# Reshaping a nanobody against UPF0235 protein CA12_25250

The target is the bacterial UPF0235 protein CA12_25250.

Target sequence: MTAAPAATLTVKVVPGASRSAVVGWLGEALKVRVAAPPERGKANAAVLALLAEALGVPQQAVTLAAGPTSPRKTIRVEGLSNTEVRRRLGG

Starting nanobody, numbered sequentially along the chain: QVQLQESGGGLVQAGGSLRLSCAASGTISNIYRMGWYRQAPGKERELVAGITNIGRTKYADSVKGRFTISRDNAKNTVYLQMNSLKPEDTAVYYCAVLLRVTLGGSDDYDYWGQGTQVTVSS

The predicted pose of the binder on its target:
Amino acid sequence: MTAAPAATLTVKVVPGASRSAVVGWLGEALKVRVAAPPERGKANAAVLALLAEALGVPQQAVTLAAGPTSPRKTIRVEGLSNTEVRRRLGG
Amino acid sequence: QVQLQESGGGLVQAGGSLRLSCAASGTISNIYRMGWYRQAPGKERELVAGITNIGRTKYADSVKGRFTISRDNAKNTVYLQMNSLKPEDTAVYYCAVLLRVTLGGSDDYDYWGQGTQVTVSS
Repeated sequence: MTAAPAATLTVKVVPGASRSAVVGWLGEALKVRVAAPPERGKANAAVLALLAEALGVPQQAVTLAAGPTSPRKTIRVEGLSNTEVRRRLGG
Repeated sequence: QVQLQESGGGLVQAGGSLRLSCAASGTISNIYRMGWYRQAPGKERELVAGITNIGRTKYADSVKGRFTISRDNAKNTVYLQMNSLKPEDTAVYYCAVLLRVTLGGSDDYDYWGQGTQVTVSS
């Protein structure tokens, strides 16, 4: 088994009322909005689920590395390089 | 602004094949999902097949094994190869695109084509 690549990306969570969506890139940060209450783990879980869907990876491959209470979060992605993450997210 | 141009519809005998195409043009930086829906007279519009920018596909049960969806990301074009056509496949087929990744509802497409008629005679 070859060494698996891993990636890190910065996400900026913006308010969204209707559905979770990837909004687009703002410089090096990916803007997303989530259809979840802002409190505690619900918004974080929604961000992770959205990114797993967008990247086409298992949910467990996407984890929160920093910023659990911040709108600016650092996300770790296992199984993809930084370049591949950017490509899959339209960057 | 995205425009969708469908082609490939027509009249075909049962057991025959058709290939639908839909090209997306306009101000496009990225298209997450492209898909085909169909609507027969008196029936609700239904998903036929969908494909994401990374190649994940979904098919209605009624078309699995007979229809194949594919896309060419460089041309922003989606195709539907329809084999072993049956009279019940008769419908207007609509192309749809979703520009942004979203969770949930497959019915939340941003743009829809005007449709192309497929008629399967016995």

Every structure and binding outcome described here is computed rather than measured.

## Round 1

The nanobody takes Y to T at position 32 in CDR1, with R to K at position 100 and L to A at position 103 in CDR3. It underperforms the starting design in silico, so that design remains the parent. All three side chains shrink, but neither design is reliably placed on the target, so contacts cannot explain the result.

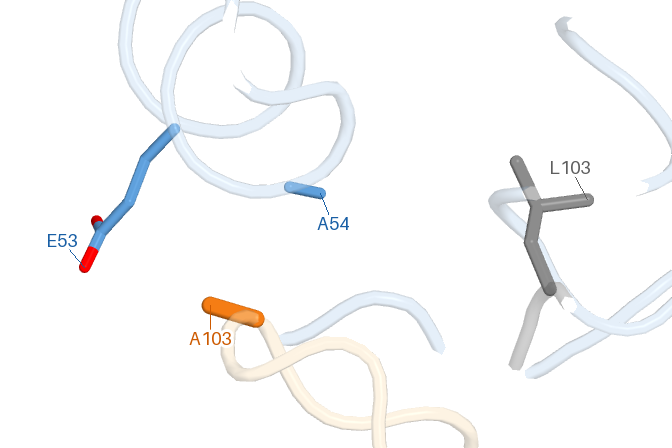
L to A at position 103 near target E53 and A54 (blue), with the old binder overlaid on the new pose, the old side chain gray and the new one orange. Each close-up shows one of several predicted models, with close polar atoms joined by dashes; a bond that most other predictions lack is treated as absent in the text.

## Round 2

Pairing R to H at position 100 with L to A at position 103 is computed to be unfavorable. CDR3 gives up positive charge and hydrophobic surface, but the binding mode remains too uncertain to say whether either matters. The parent stays.

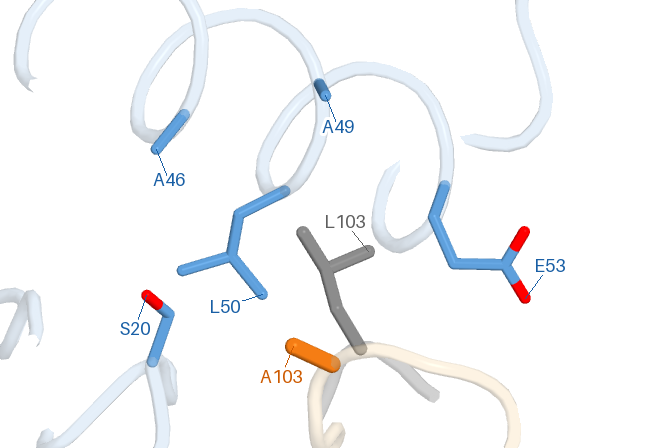
L to A at position 103, with target S20, L50 and E53.

## Round 3

With S to Q at position 29, N to F at position 30 and D to P at position 108, the nanobody is predicted to bind more tightly and becomes the parent.

A credible pose now emerges. In CDR1, F30 lays its ring against target L89 and G90, a plausible fit for a nonpolar group, while Q29 finds no lasting partner. In CDR3, P108 rests on target R19. The replacements arrive together, so this round credits none individually.

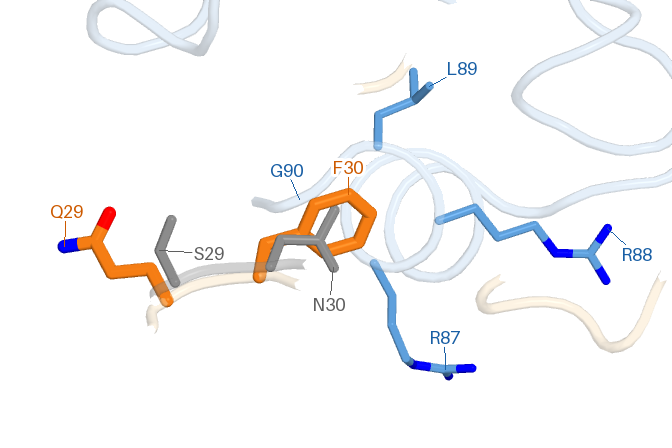
N to F at position 30 and S to Q at position 29, with target R87 through G90.

## Round 4

F to I at position 30 plus I to N at position 54, in CDR2, underperforms badly in silico and is dropped. The parent's F30 covers target L89 and G90, and its I54 leans on target R88. Losing a ring at one site and nonpolar character at the other may be why the variant has no dependable pose.

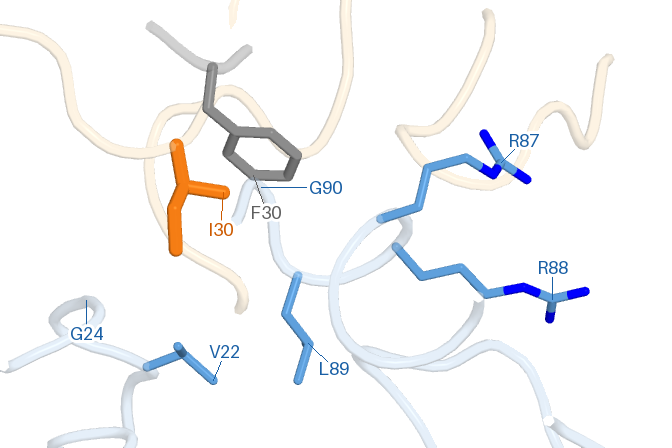
F to I at position 30, with target V22 and R87 through G90.

## Round 5

N to D at position 53, in CDR2, is computed to be strongly unfavorable, and the parent stands. Its N53 hydrogen-bonds to the backbone of target R88. D is similar in size but negatively charged, with no side-chain hydrogen bond donor, which could explain why the placement becomes uncertain.

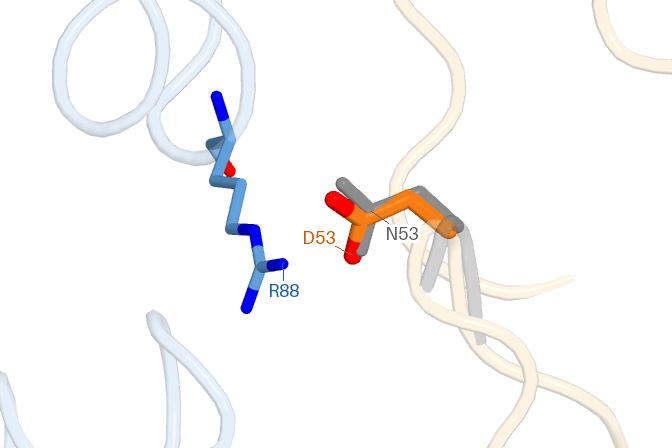
N to D at position 53 beside target R88, with the variant overlaid on the parent's pose.

## Round 6

After F to Y at position 30, the nanobody is predicted to bind far more weakly, so F30 stays. The ring's fit against target L89 and G90 gives way to an unresolved binding mode. Y adds only a hydroxyl, suggesting that the site lacks either room or a polar partner for it.

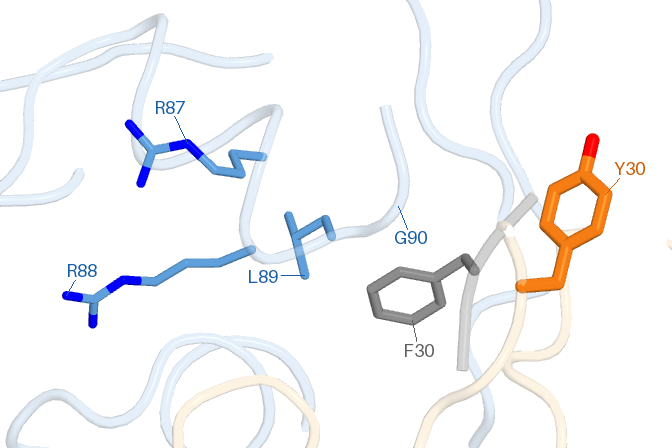
F to Y at position 30, overlaid on the parent's pose near target R87 through G90.

## Round 7

Y to I at position 32, T to R at position 102 and G to K at position 104 together underperform by a wide margin in silico and are discarded.

The parent's Y32 grazes target E53, its T102 lies against target R19 and A21, and its G104 brushes R19. Added positive charges near R19 may be repelled, but the variant yields no trustworthy pose to confirm this.

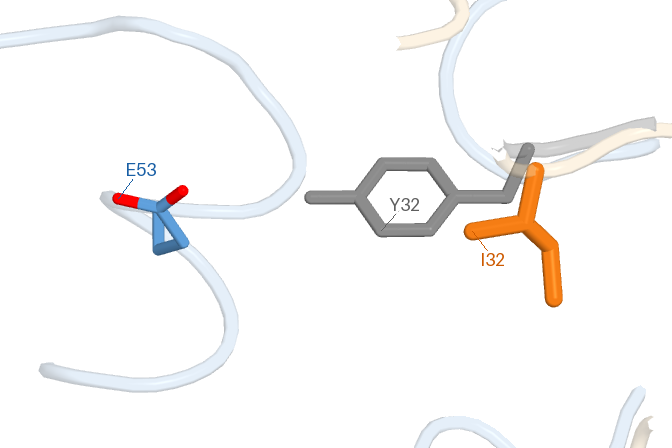
Y to I at position 32, overlaid on the parent's pose beside target E53.

## Round 8

The combination of F to Y at position 30, Y to V at position 32 and T to I at position 102 is computed to be highly unfavorable. The parent is kept.

Its contacts at these positions, with target L89, G90, E53, R19 and A21, cannot be followed in the uncertainly placed variant. Y30 was costly alone in round 6 and may suffice to explain this loss.

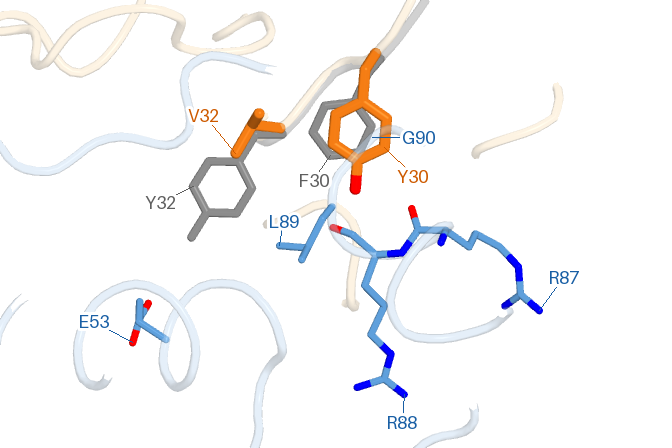
F to Y at position 30 and Y to V at position 32, overlaid on the parent's pose with target E53 and R87 through G90.

## Round 9

A variant with F to N at position 30, N to S at position 53 and L to K at position 103 is predicted to bind more weakly and is set aside.

The parent's L103 nestles against target L50 and E53 and shares a backbone hydrogen bond with target S20. The variant puts a charge there, removes the F30 ring and shortens the side chain that bonded to target R88. It has no reliable pose, and the effects cannot be separated.

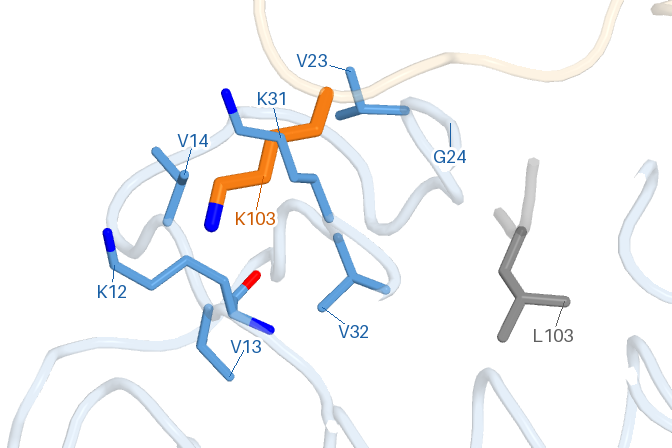
L to K at position 103, overlaid on the parent's pose, with target K12, V14, V23 and K31.

## Round 10

I to F at position 54, together with G to E at position 104, outperforms the parent in silico. Both replacements carry forward.

Where I54 met only target R88, F54 also reaches target L55 and G56, so the broader ring may contribute. G104 had skimmed target R19, whereas E104 sits near the like-charged target E53, which offers no obvious explanation for a gain.

Elsewhere, binder Y32 settles against target A54 and hydrogen-bonds to its backbone, and binder N53 switches from the backbone of target R88 to that of R87. In CDR3, T102 leaves target R19, and L103 loses its bond to target S20.

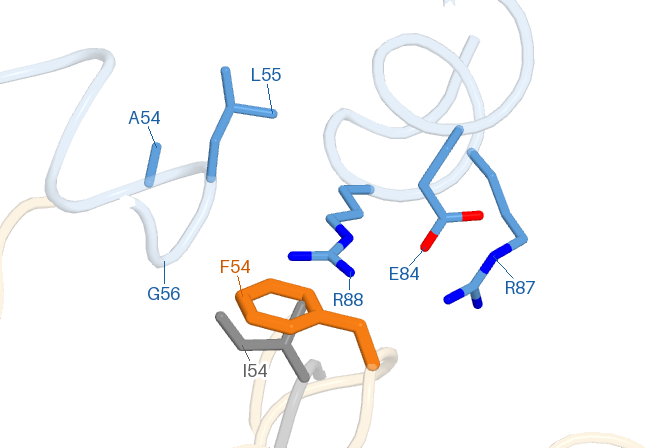
I to F at position 54, with target L55, G56 and R88.

## Round 11

F to S at position 30 with F to D at position 54 is computed to be very unfavorable, and the parent is retained. The variant adopts a different pose, without the rings that covered target L89 and G90, and L55, G56 and R88. Its S30 makes no persistent contact, and its D54 lies near target E53, where repulsion is likely.

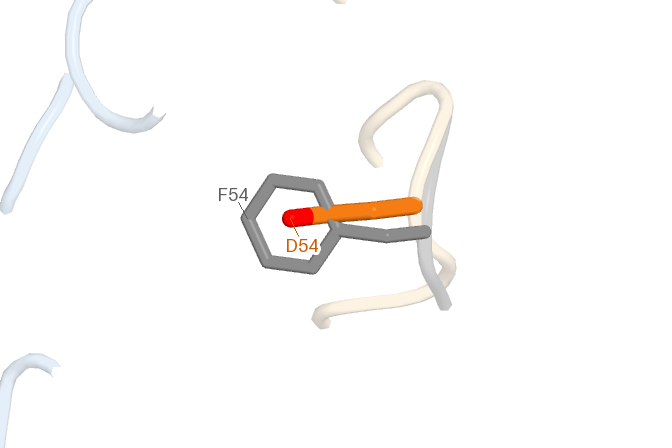
F to D at position 54, with the old binder overlaid on the new pose and no target residue close enough to draw.

## Round 12

Given N to F at position 53, G to V at position 105 and S to L at position 106, the nanobody is predicted to bind much more weakly. None is kept.

The parent's N53 hydrogen-bonds to target R87 through both backbone and side chain, while G105 and S106 in CDR3 only skim target R19. F cannot supply that side-chain bond, though the added bulk at any of these positions could also underlie the now doubtful pose.

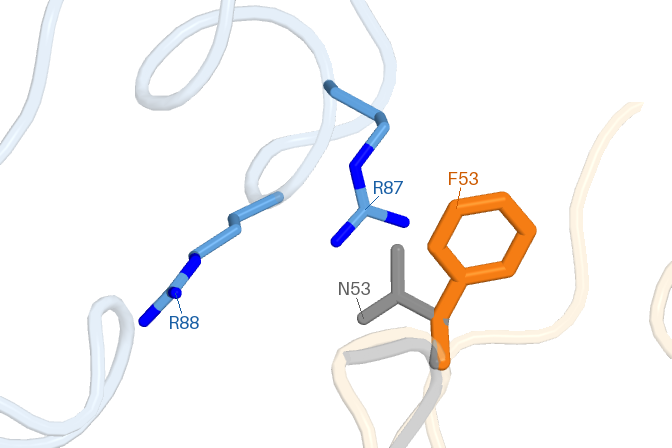
N to F at position 53, overlaid on the parent's pose near target R87 and R88.

## Round 13

F to W at position 54 underperforms in silico, so F54 remains. W meets the same target residues, L55, G56 and R88, but binder V101 loses touch with target L89. The larger ring may nudge the interface without gaining a partner.

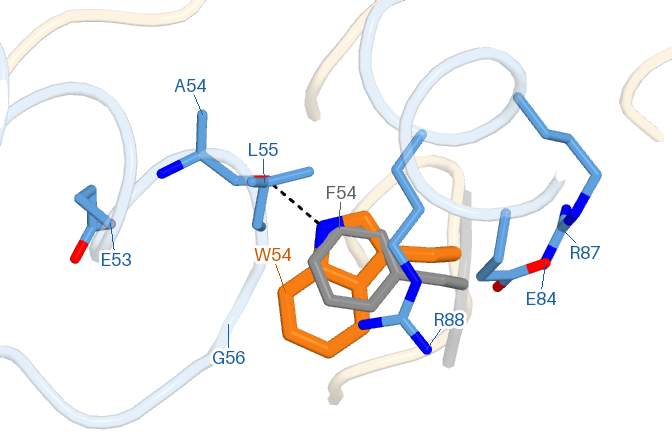
F to W at position 54, with target L55, G56 and R88.

## Round 14

R to N at position 56, L to Y at position 103 and S to Q at position 106 are jointly computed to be strongly unfavorable, leaving the parent in place.

Its R56, in CDR2, lightly contacts target E53 and G56, as its S106 does target R19. Its L103 sits more closely against target S20, L50 and E53. Y might crowd that spot, but the variant's placement is too uncertain to tell.

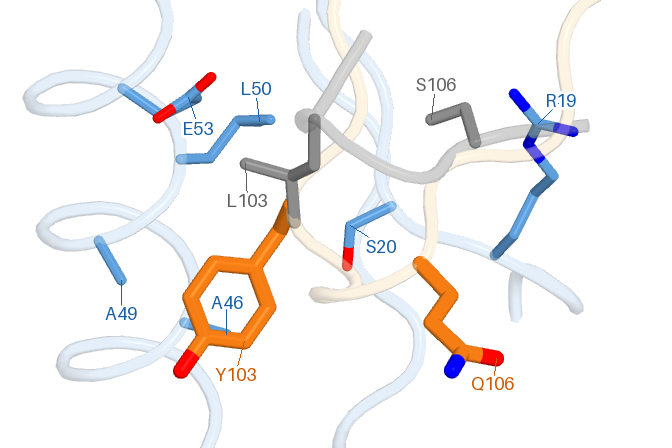
L to Y at position 103 and S to Q at position 106, with target R19, S20, L50 and E53.

## Round 15

With F to R at position 54, the design is predicted to bind far more weakly and is rejected. The parent's ring spans target L55, G56 and R88, whereas the variant finds no convincing pose. A flexible, positive side chain probably suits neither nonpolar L55 nor positive R88.

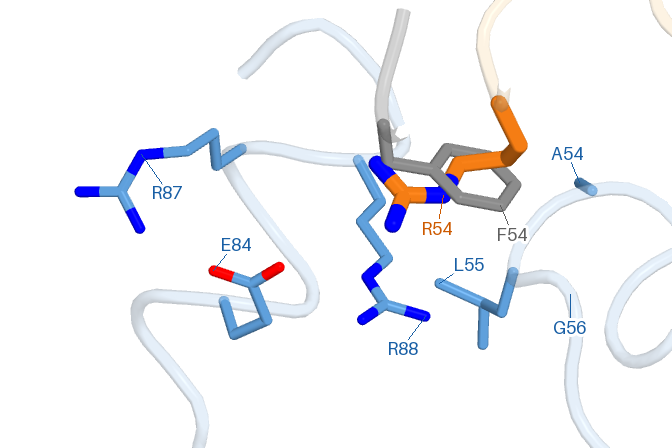
F to R at position 54, with target L55, G56, R87 and R88.

## Round 16

L to D at position 98, in CDR3, is computed to be favorable, and this variant becomes the parent. Neither side chain consistently touches the target, so direct contacts do not explain the gain.

The effect may be indirect, perhaps through loop shape. Binder F30 now also reaches target R88, while binder Y32 and V101 stop packing against target A54, and V101 loses a backbone hydrogen bond with target V22.

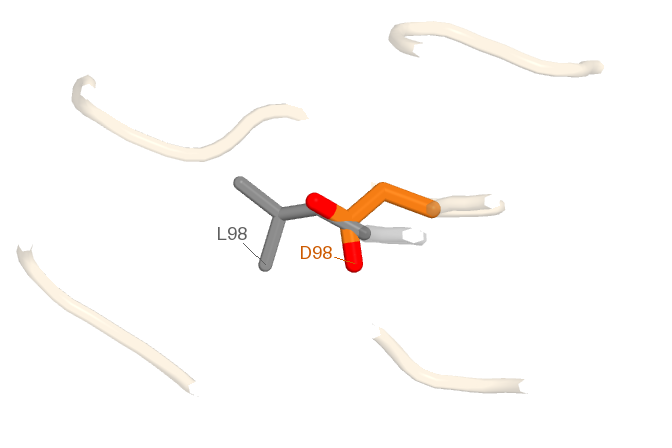
L to D at position 98, with no target residue near enough to draw.

## Round 17

F to V at position 30 underperforms severely in silico and is not adopted. F30 spans target R88, L89 and G90, but V30 keeps no regular contact, presumably because it is too short. The pose shifts, and binder V101 leaves target L89. New CDR3 contacts with target S20, V22 and A54 apparently cannot compensate.

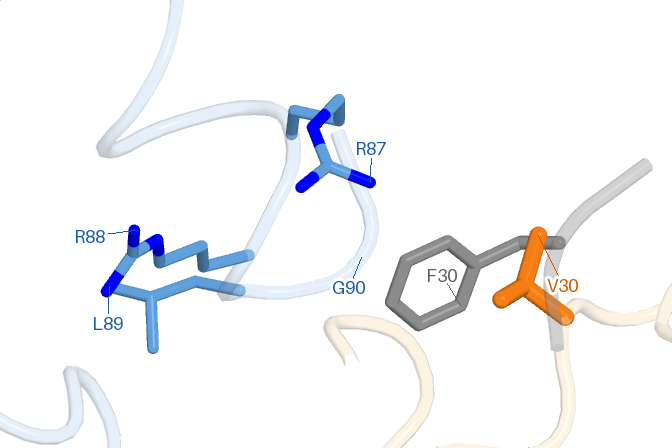
F to V at position 30, with target R87 through G90.

## Round 18

F to I at position 30 is computed to be highly unfavorable, and the parent holds. Without the ring against target R88, L89 and G90, the nanobody cannot be placed with confidence. This isolates a replacement from round 4 and suggests that hydrophobicity alone is insufficient, with the ring's reach and flat shape also mattering.

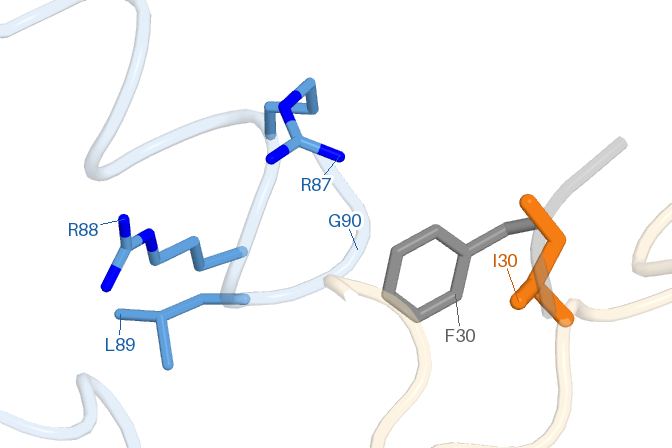
F to I at position 30, beside target R87 through G90.

## Round 19

After V to L at position 101, in CDR3, the nanobody is predicted to bind more weakly, so V101 stays. V lies against target V22 and L89. L instead meets target E53 and A54 and forms a backbone hydrogen bond with V22.

Binder Y32, T102 and L103 regain interactions with target A54, R19 and S20, respectively. However, binder F30 loses target R88, and the backbone of binder N53 loses its bond to target R87. The longer side chain may draw the nanobody away from more valuable contacts.

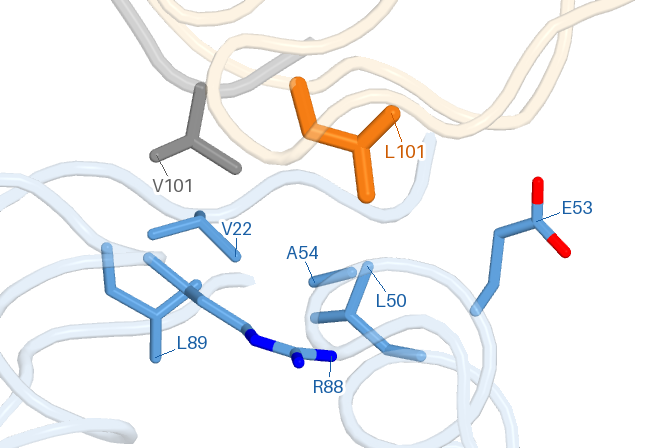
V to L at position 101, with target V22, E53, A54 and L89.

## The resulting design

The best design is the parent from round 16: QVQLQESGGGLVQAGGSLRLSCAASGTIQFIYRMGWYRQAPGKERELVAGITNFGRTKYADSVKGRFTISRDNAKNTVYLQMNSLKPEDTAVYYCAVDLRVTLEGSDPYDYWGQGTQVTVSS

It carries Q29, F30 and P108 from round 3, F54 and E104 from round 10, and D98 from round 16. It is predicted to bind far more tightly than the starting nanobody, with a confidently modelled interface.

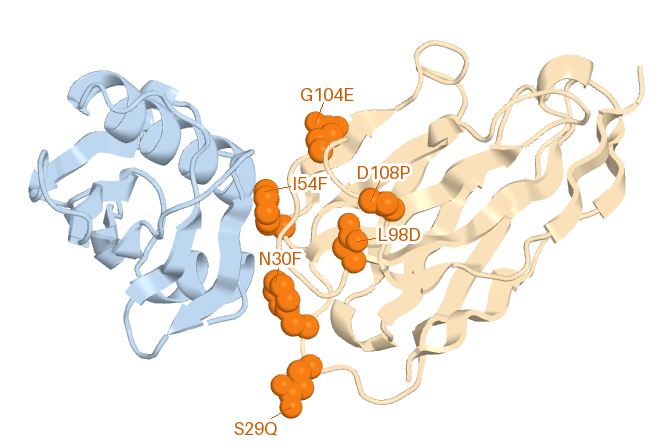
The whole final complex, with the target pale blue, the binder pale orange and side chains that differ from the start as orange spheres.

## What this target wants from a binder

The predictions favor F at binder position 30, against target R88, L89 and G90, and F at position 54, against target L55, G56 and R88. They also prefer neutral N over D at position 53, beside target R87, and compact V over L at position 101, against target V22 and L89. D is favored over L at position 98, despite lacking a stable target contact.

Other modelled contacts support these, though their positions were never varied alone. Binder Y32 and R56 hydrogen-bond to the backbones of target A54 and E53, and nonpolar L103 rests on target L50 and E53. The backbones of binder E104 and S106 bond to target E53 and R19, and binder D107 forms a salt bridge with R19.

The predictions argue against branched aliphatic side chains or an added hydroxyl at position 30, and against charge or a larger ring at position 54. Above all, they favor keeping both phenyl rings seated around target R88, even at the expense of extra CDR3 contacts.